# A helical minibinder against a ketosteroid isomerase homolog

A lone arginine stands among the aromatic side chains near the N-terminus of the target, a ketosteroid isomerase homolog from Cytophagales. From there the helical site runs through a phenylalanine-rich stretch to a more polar end. Every structure and outcome here is a computer prediction, not an experimental measurement.

Target sequence: MTLYRYLAFFVFCFFFVSCQSSVDEQKEIEIIKQTIADQQVAWNNFDIPAFMKAYWQSSDMSFVSKSGVVKGWDGMKERYEKNYPNQEAMGKLTFDLKEVKLTDANSAMVIGSWNLLRPEMGDIGGYFTLVLQKINGEWKIISDHTS

Starting binder, 94 residues: SELEESMESIVEQYADELRLFDINAALYIRVTIEDFIEEYRRIVEGGGSEEELIELIIEIEIFKILVRIMEAMRRRLYPSYLDAVEYLERLRQQ

Computed backbone of the complex, before any changes:
Amino acid sequence: MTLYRYLAFFVFCFFFVSCQSSVDEQKEIEIIKQTIADQQVAWNNFDIPAFMKAYWQSSDMSFVSKSGVVKGWDGMKERYEKNYPNQEAMGKLTFDLKEVKLTDANSAMVIGSWNLLRPEMGDIGGYFTLVLQKINGEWKIISDHTS
Amino acid sequence: SELEESMESIVEQYADELRLFDINAALYIRVTIEDFIEEYRRIVEGGGSEEELIELIIEIEIFKILVRIMEAMRRRLYPSYLDAVEYLERLRQQ
């Protein structure tokens, strides 16, 4: 009798701890997905300032591309403005997220691909890996490796 | 919006878990209290020993601890639900 009571209690605890952890993770993953979707919307409205809001506004933020390594939010913004100086160059962005996962409660990794549809200049695309951190309650990209 | 729909689903998941938590916790507590009452009657009315009564008292004290653990688990689950509800409400106001 006593054994049944303790067994039932431990099963109860395990089930609800596991369920809560799963729902908490699902919530954060959806928020991260939306952060990246908002970037796509901002780019397609040709709004680089709005696109840059997903990035950690810090000199410690890292951006790596085929053009090299840029440290800091300001440097990254300059790189985008130089490489995409007009609407024709910016094109229409489409993201395809391949993996979105939490590495801990406040850290995440995203792997995906991007494509720019550019009727006059020709389409370009590639893959990216993003490292995100929850800073002041908001998910921010702290490292972006785009090829 | 797609995020609004996703967050509605997540809010519903939290709400369902809270409901299931409360139903199962209440059932566990009710059944356990009924068991204690029956055991007490068996010991007192059936000529049980002092050692049996002491053991029952110990089991009751352990049960009180288990209930406090259930309360602590609920306190962790409920803030997460409220956070999700608040986030959904902000989305609906945009």

The binder lays two helices along this site. Each design is built from, and compared with, the best design so far. All replacements are in the binder.

## p.Asp35Glu and p.Leu66Met

Together, these replacements are predicted to strengthen binding. In the first helix, Asp35 only grazes target Arg5, whereas the longer Glu35 forms a salt bridge with it and a hydrogen bond to target Tyr4. In the second helix, Met66 rests against target Tyr6 and Phe9, as leucine does. The glutamate's reach is a plausible explanation, but neither replacement is tested alone. Both are carried forward.

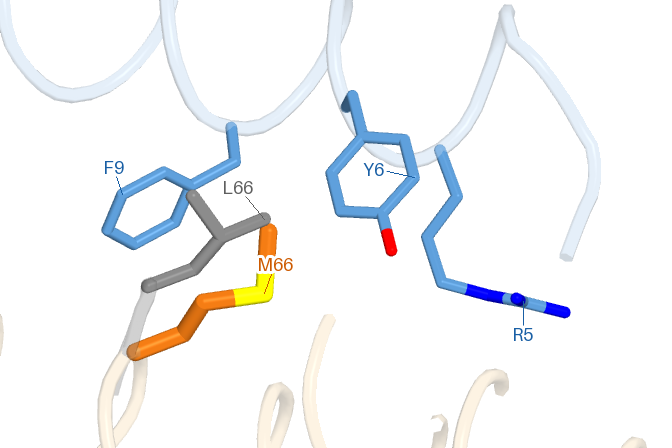
Close-up of p.Leu66Met, with the old side chain in gray, the new one in orange, and target Arg5, Tyr6 and Phe9 in blue. Dashes in these pictures mark polar contacts in a single prediction; only those that persist from model to model count as bonds in the text.

## p.Glu35Asp and p.Leu77Ser

Predicted affinity decreases sharply with this pair, and the binder can no longer be placed reliably. Shortening Glu35 may undo its salt bridge to target Arg5, while serine lacks the bulk that Leu77, in the second helix, sets against target Gln20. Either loss could matter, and neither replacement is kept.

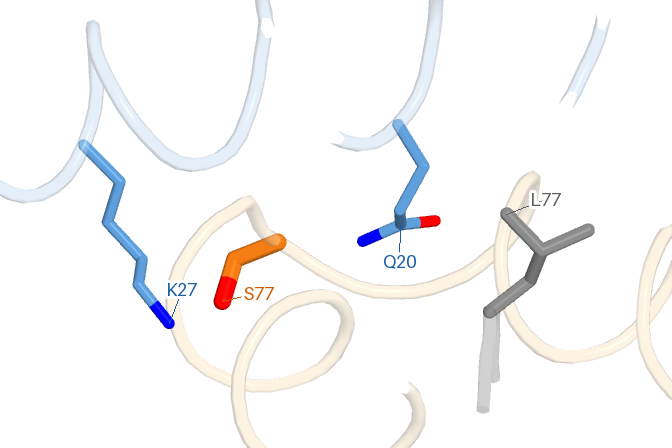
p.Leu77Ser overlaid on the earlier pose, with target Gln20 and Lys27.

## p.Thr32Asn

This replacement is predicted to be strongly deleterious, leaving the binding geometry uncertain. Thr32, in the first helix, makes only glancing contact with target Arg5, so the contacts do not explain an effect this large. Threonine stays.

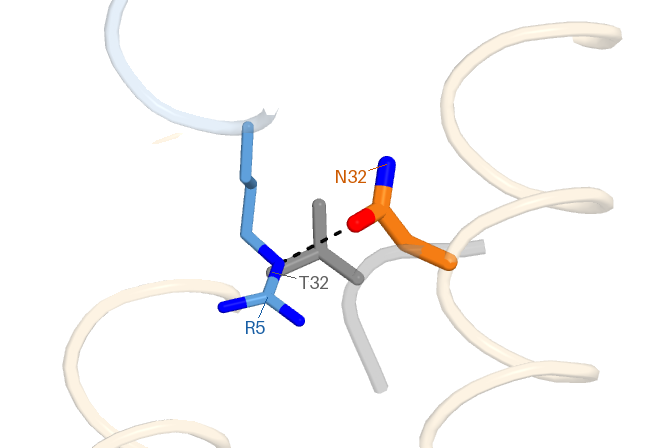
p.Thr32Asn beside target Arg5.

## p.Met7Glu and p.Leu91Glu

The two glutamates are predicted to weaken binding greatly, and no dependable model of the complex emerges. Binder Met7 brushes target Lys27 and Glu30, and binder Leu91 brushes target Gln34. Added negative charge may be unwelcome at this end of the site, which is already rich in acidic residues. The pair is dropped.

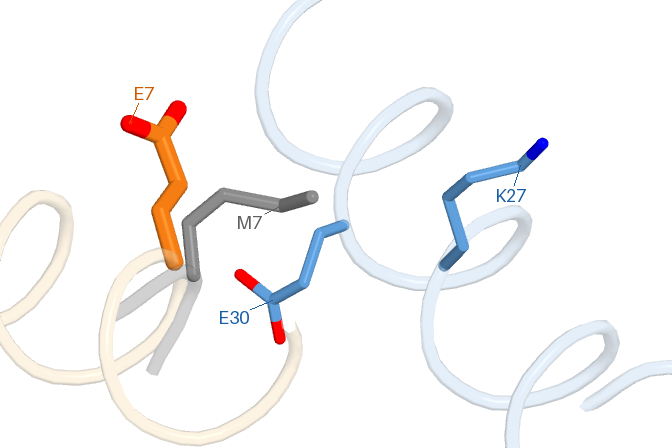
p.Met7Glu overlaid on the earlier pose, with target Lys27 and Glu30.

## p.Gln13Leu

Predicted affinity decreases steeply, with no clear binding arrangement. Binder Gln13 leans on target Val23 and hydrogen-bonds to target Gln26. Leucine could supply the nonpolar contact but not the hydrogen bond, which suggests that the amide matters. Glutamine is retained.

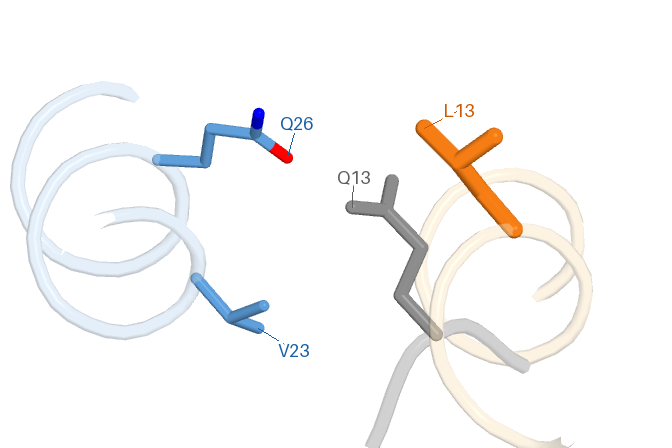
p.Gln13Leu overlaid on the earlier pose, with target Val23 and Gln26.

## p.Ile10Thr and p.Glu17Asp

This combination is predicted to be highly deleterious, and its placement is unreliable. Binder Ile10 lies against target Gln26, Lys27 and Glu30. Binder Glu17 touches target Phe16, Cys19 and Gln20 and hydrogen-bonds to the Gln20 backbone. Both replacements shorten a side chain and remove nonpolar surface, which may loosen the first helix. Neither is adopted.

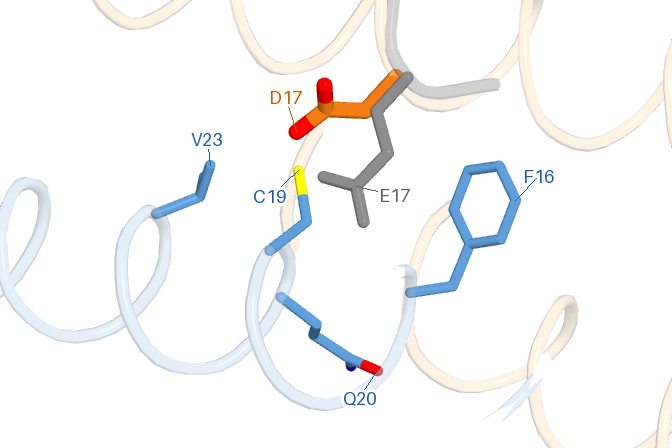
p.Glu17Asp with target Phe16, Cys19, Gln20 and Val23.

## p.Gln13Ala and p.Ala25Gly

A large decrease in predicted affinity follows, again without a trustworthy structure. Alanine, like leucine, cannot make Gln13's hydrogen bond to target Gln26. Glycine removes the methyl group that binder Ala25 presses against target Phe12, and it also tends to destabilize helices. The effects cannot be separated, and both replacements are discarded.

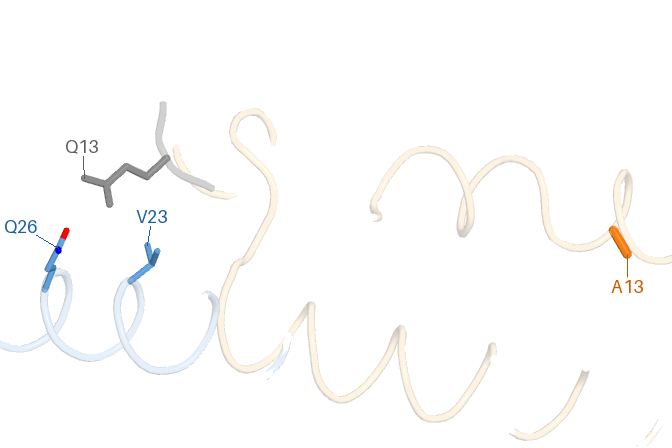
p.Gln13Ala overlaid on the earlier pose, with target Val23 and Gln26.

## p.Glu17Leu

This replacement is predicted to strengthen binding substantially. Leu17 gives up the glutamate's contact and backbone hydrogen bond with target Gln20 but still nestles against target Phe16 and Cys19. Farther along, binder Tyr28 gains contact with target Ala8. The likely reason is that this greasy patch suits leucine better than a carboxylate, which is costly to strip of water. This becomes the best design so far.

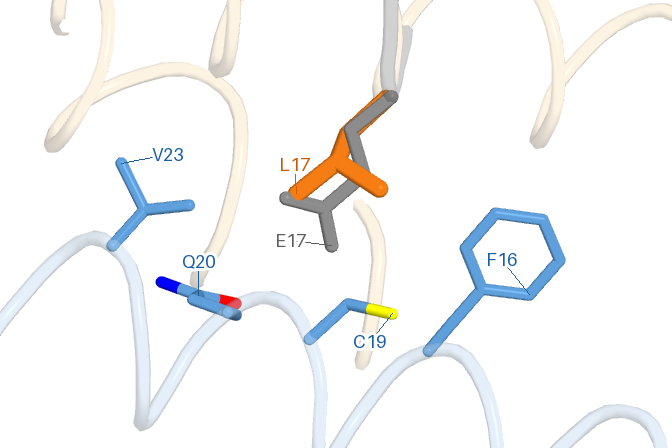
p.Glu17Leu with target Phe16, Cys19, Gln20 and Val23.

## p.Leu3Pro and p.Thr32Asn

Predicted affinity increases with this pair. Pro3, at the start of the first helix where proline is readily accommodated, keeps leucine's contact with target Gln34 and loses the one with Lys33. Asn32 stays against target Arg5 and adds a hydrogen bond to it. Elsewhere, binder Tyr14 gains a hydrogen bond to the backbone of target Asp24, binder Glu35 meets target Met1, and binder Ile62 meets target Tyr6.

Since p.Thr32Asn alone was predicted to be strongly deleterious, its effect appears to depend on context, perhaps on Pro3 or Leu17. Both new replacements are carried forward.

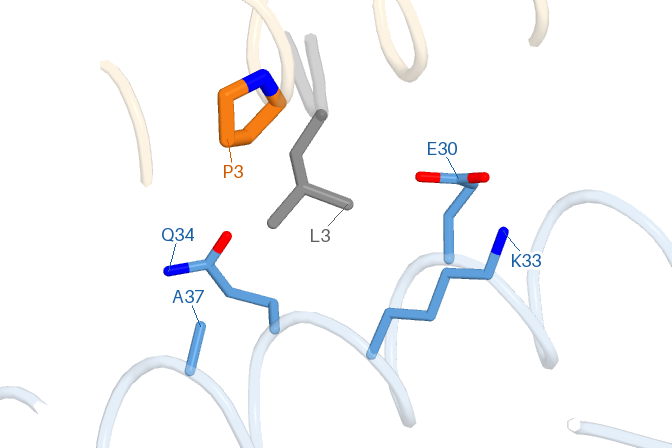
p.Leu3Pro with target Glu30, Lys33, Gln34 and Ala37.

## p.Phe36Leu and p.Met73Pro

These replacements are predicted to weaken binding severely, and the binder's position becomes doubtful. Binder Phe36 lies against target Arg5, and binder Met73 against target Phe12 and Cys13. Leucine removes an aromatic face from beside the arginine, while a proline well inside the second helix probably disrupts its backbone hydrogen bonding. Both are set aside.

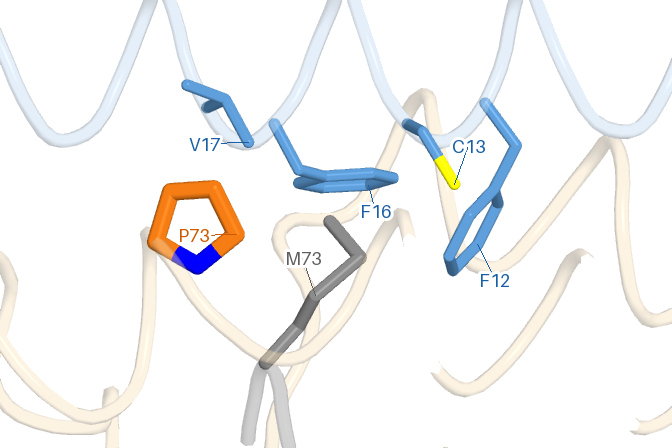
p.Met73Pro overlaid on the earlier pose, with target Phe12, Cys13, Phe16 and Val17.

## p.Met7Gln and p.Leu17Phe

Here predicted affinity decreases markedly. Gln7 loses methionine's contact with target Lys27 and only skims Glu30 and Gln34. Phe17 touches target Cys19 and Gln20 but no longer Phe16. Binder Tyr28 and Met66 also lose their packing against target Arg5, and binder Met73 loses target Phe12. The larger ring may shift the binder, though Gln7 could equally contribute. Met7 and Leu17 remain.

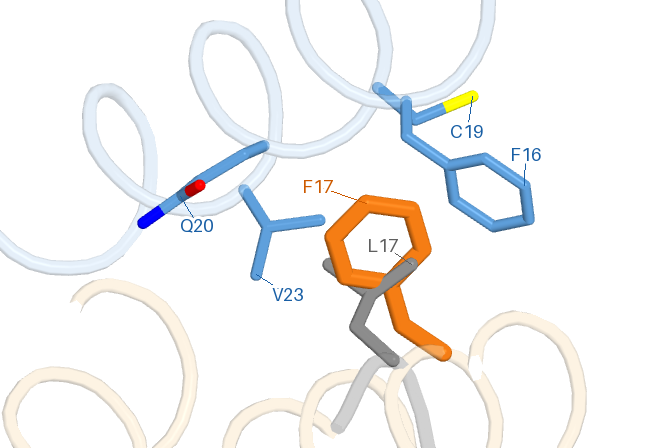
p.Leu17Phe with target Phe16, Cys19, Gln20 and Val23.

## p.Tyr14Lys and p.Ile62Val

The pair is predicted to be very deleterious. Binder Tyr14 lies across target Val23 and Lys27 and hydrogen-bonds to both the side chain and backbone of target Asp24. Lys14 keeps only the Val23 contact and brings a positive charge close to Lys27. Binder Pro3 also loses target Gln34, and binder Gln13 loses target Val23. Val62 still touches target Tyr6, so the lysine is the likelier cause. Neither replacement is kept.

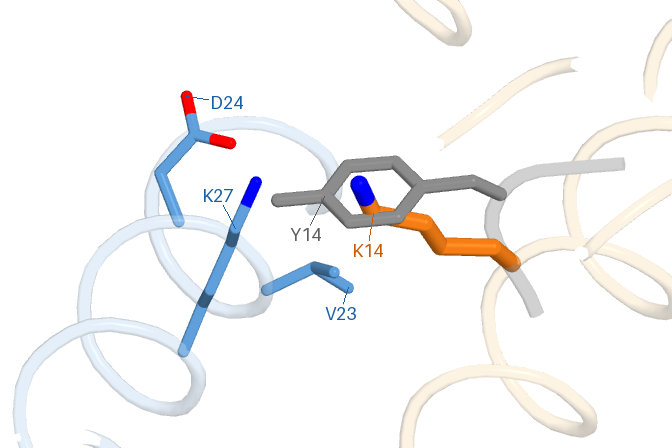
p.Tyr14Lys with target Val23, Asp24 and Lys27.

## p.Tyr14Phe

This replacement is predicted to weaken binding greatly, and the complex cannot be modelled with certainty. Phenylalanine keeps the ring and lacks only the hydroxyl, which points to the hydrogen bonds with target Asp24 as an important part of tyrosine's role. Tyr14 stays.

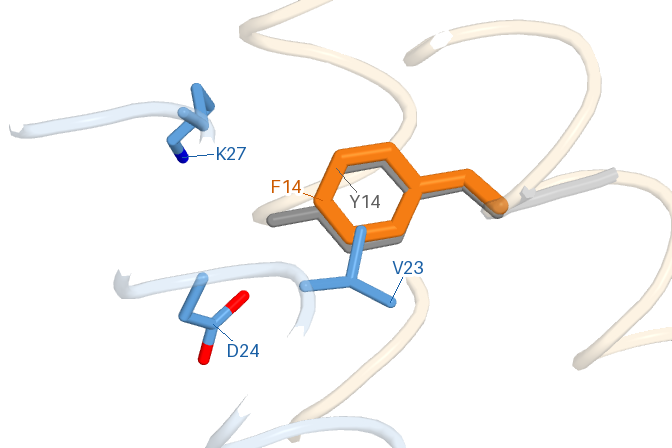
p.Tyr14Phe overlaid on the earlier pose, with target Val23, Asp24 and Lys27.

## p.Leu20Gln

The change is predicted to be essentially neutral. Glutamine at binder position 20 rests against target Phe16 just as leucine does, presumably through its methylene groups. With no clear gain, leucine remains.

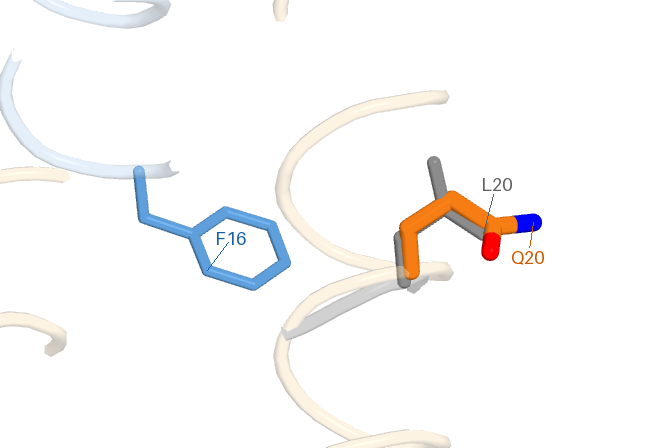
p.Leu20Gln beside target Phe16.

## p.Phe21Val and p.Glu35Arg

Predicted affinity decreases heavily, and no reliable arrangement is found. Binder Phe21 bridges target Phe12 and Phe16, a span that valine is probably too small to cover. Glu35 by now touches only target Met1, but an arginine there could be repelled by nearby target Arg5. Both replacements are rejected.

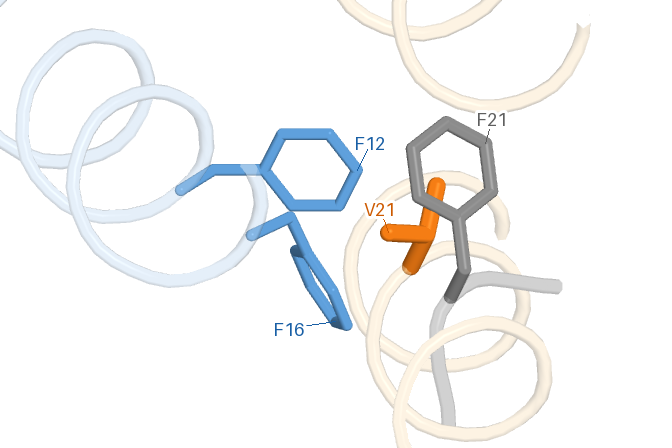
p.Phe21Val overlaid on the earlier pose, with target Phe12 and Phe16.

## The resulting binder

The best design overall carries p.Leu3Pro, p.Glu17Leu, p.Thr32Asn, p.Asp35Glu and p.Leu66Met. Its interface is modelled with confidence, and its predicted affinity is far higher than that of the starting binder.

Final sequence: SEPEESMESIVEQYADLLRLFDINAALYIRVNIEEFIEEYRRIVEGGGSEEELIELIIEIEIFKIMVRIMEAMRRRLYPSYLDAVEYLERLRQQ

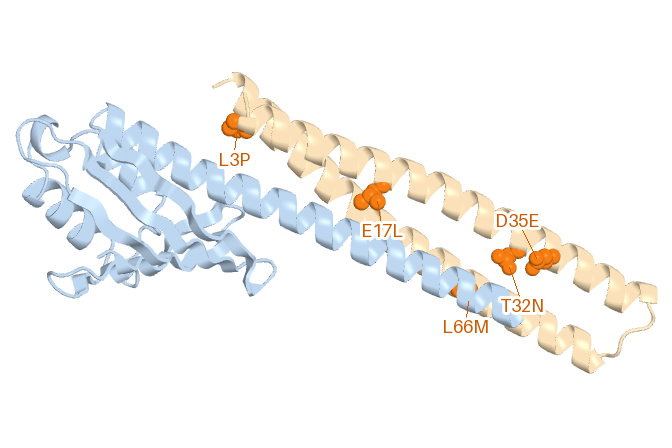
The final complex, with the target in pale blue, the binder in pale orange, and side chains that differ from the start as orange spheres.

## What this target wants from a binder

The predictions favor nonpolar cover for the target's phenylalanine-rich stretch. The clearest case is leucine at binder position 17, against target Phe16 and Cys19. Binder Phe21, Ala25, Met66, Ile69, Met70 and Met73 extend that cover over target Phe9 and Phe12, though none is tested alone. Binder position 20 accepts either leucine or glutamine.

Toward the polar end, the predictions favor side chains that both pack and hydrogen-bond: binder Tyr14 for target Asp24, and binder Gln13 for target Gln26. At the other end, target Arg5 is held by the rings of binder Tyr28 and Phe36, a salt bridge from Glu59, and a hydrogen bond from Asn32, a residue favored only alongside other changes.

The firmest predicted warning is against removing the hydrogen-bonding groups at binder positions 13 and 14. Paired replacements also argue, less conclusively, against shrinking Ile10 or Phe21, making Met7 polar, enlarging Leu17, placing positive charge near target Arg5 or Lys27, and putting proline or glycine in the middle of a helix.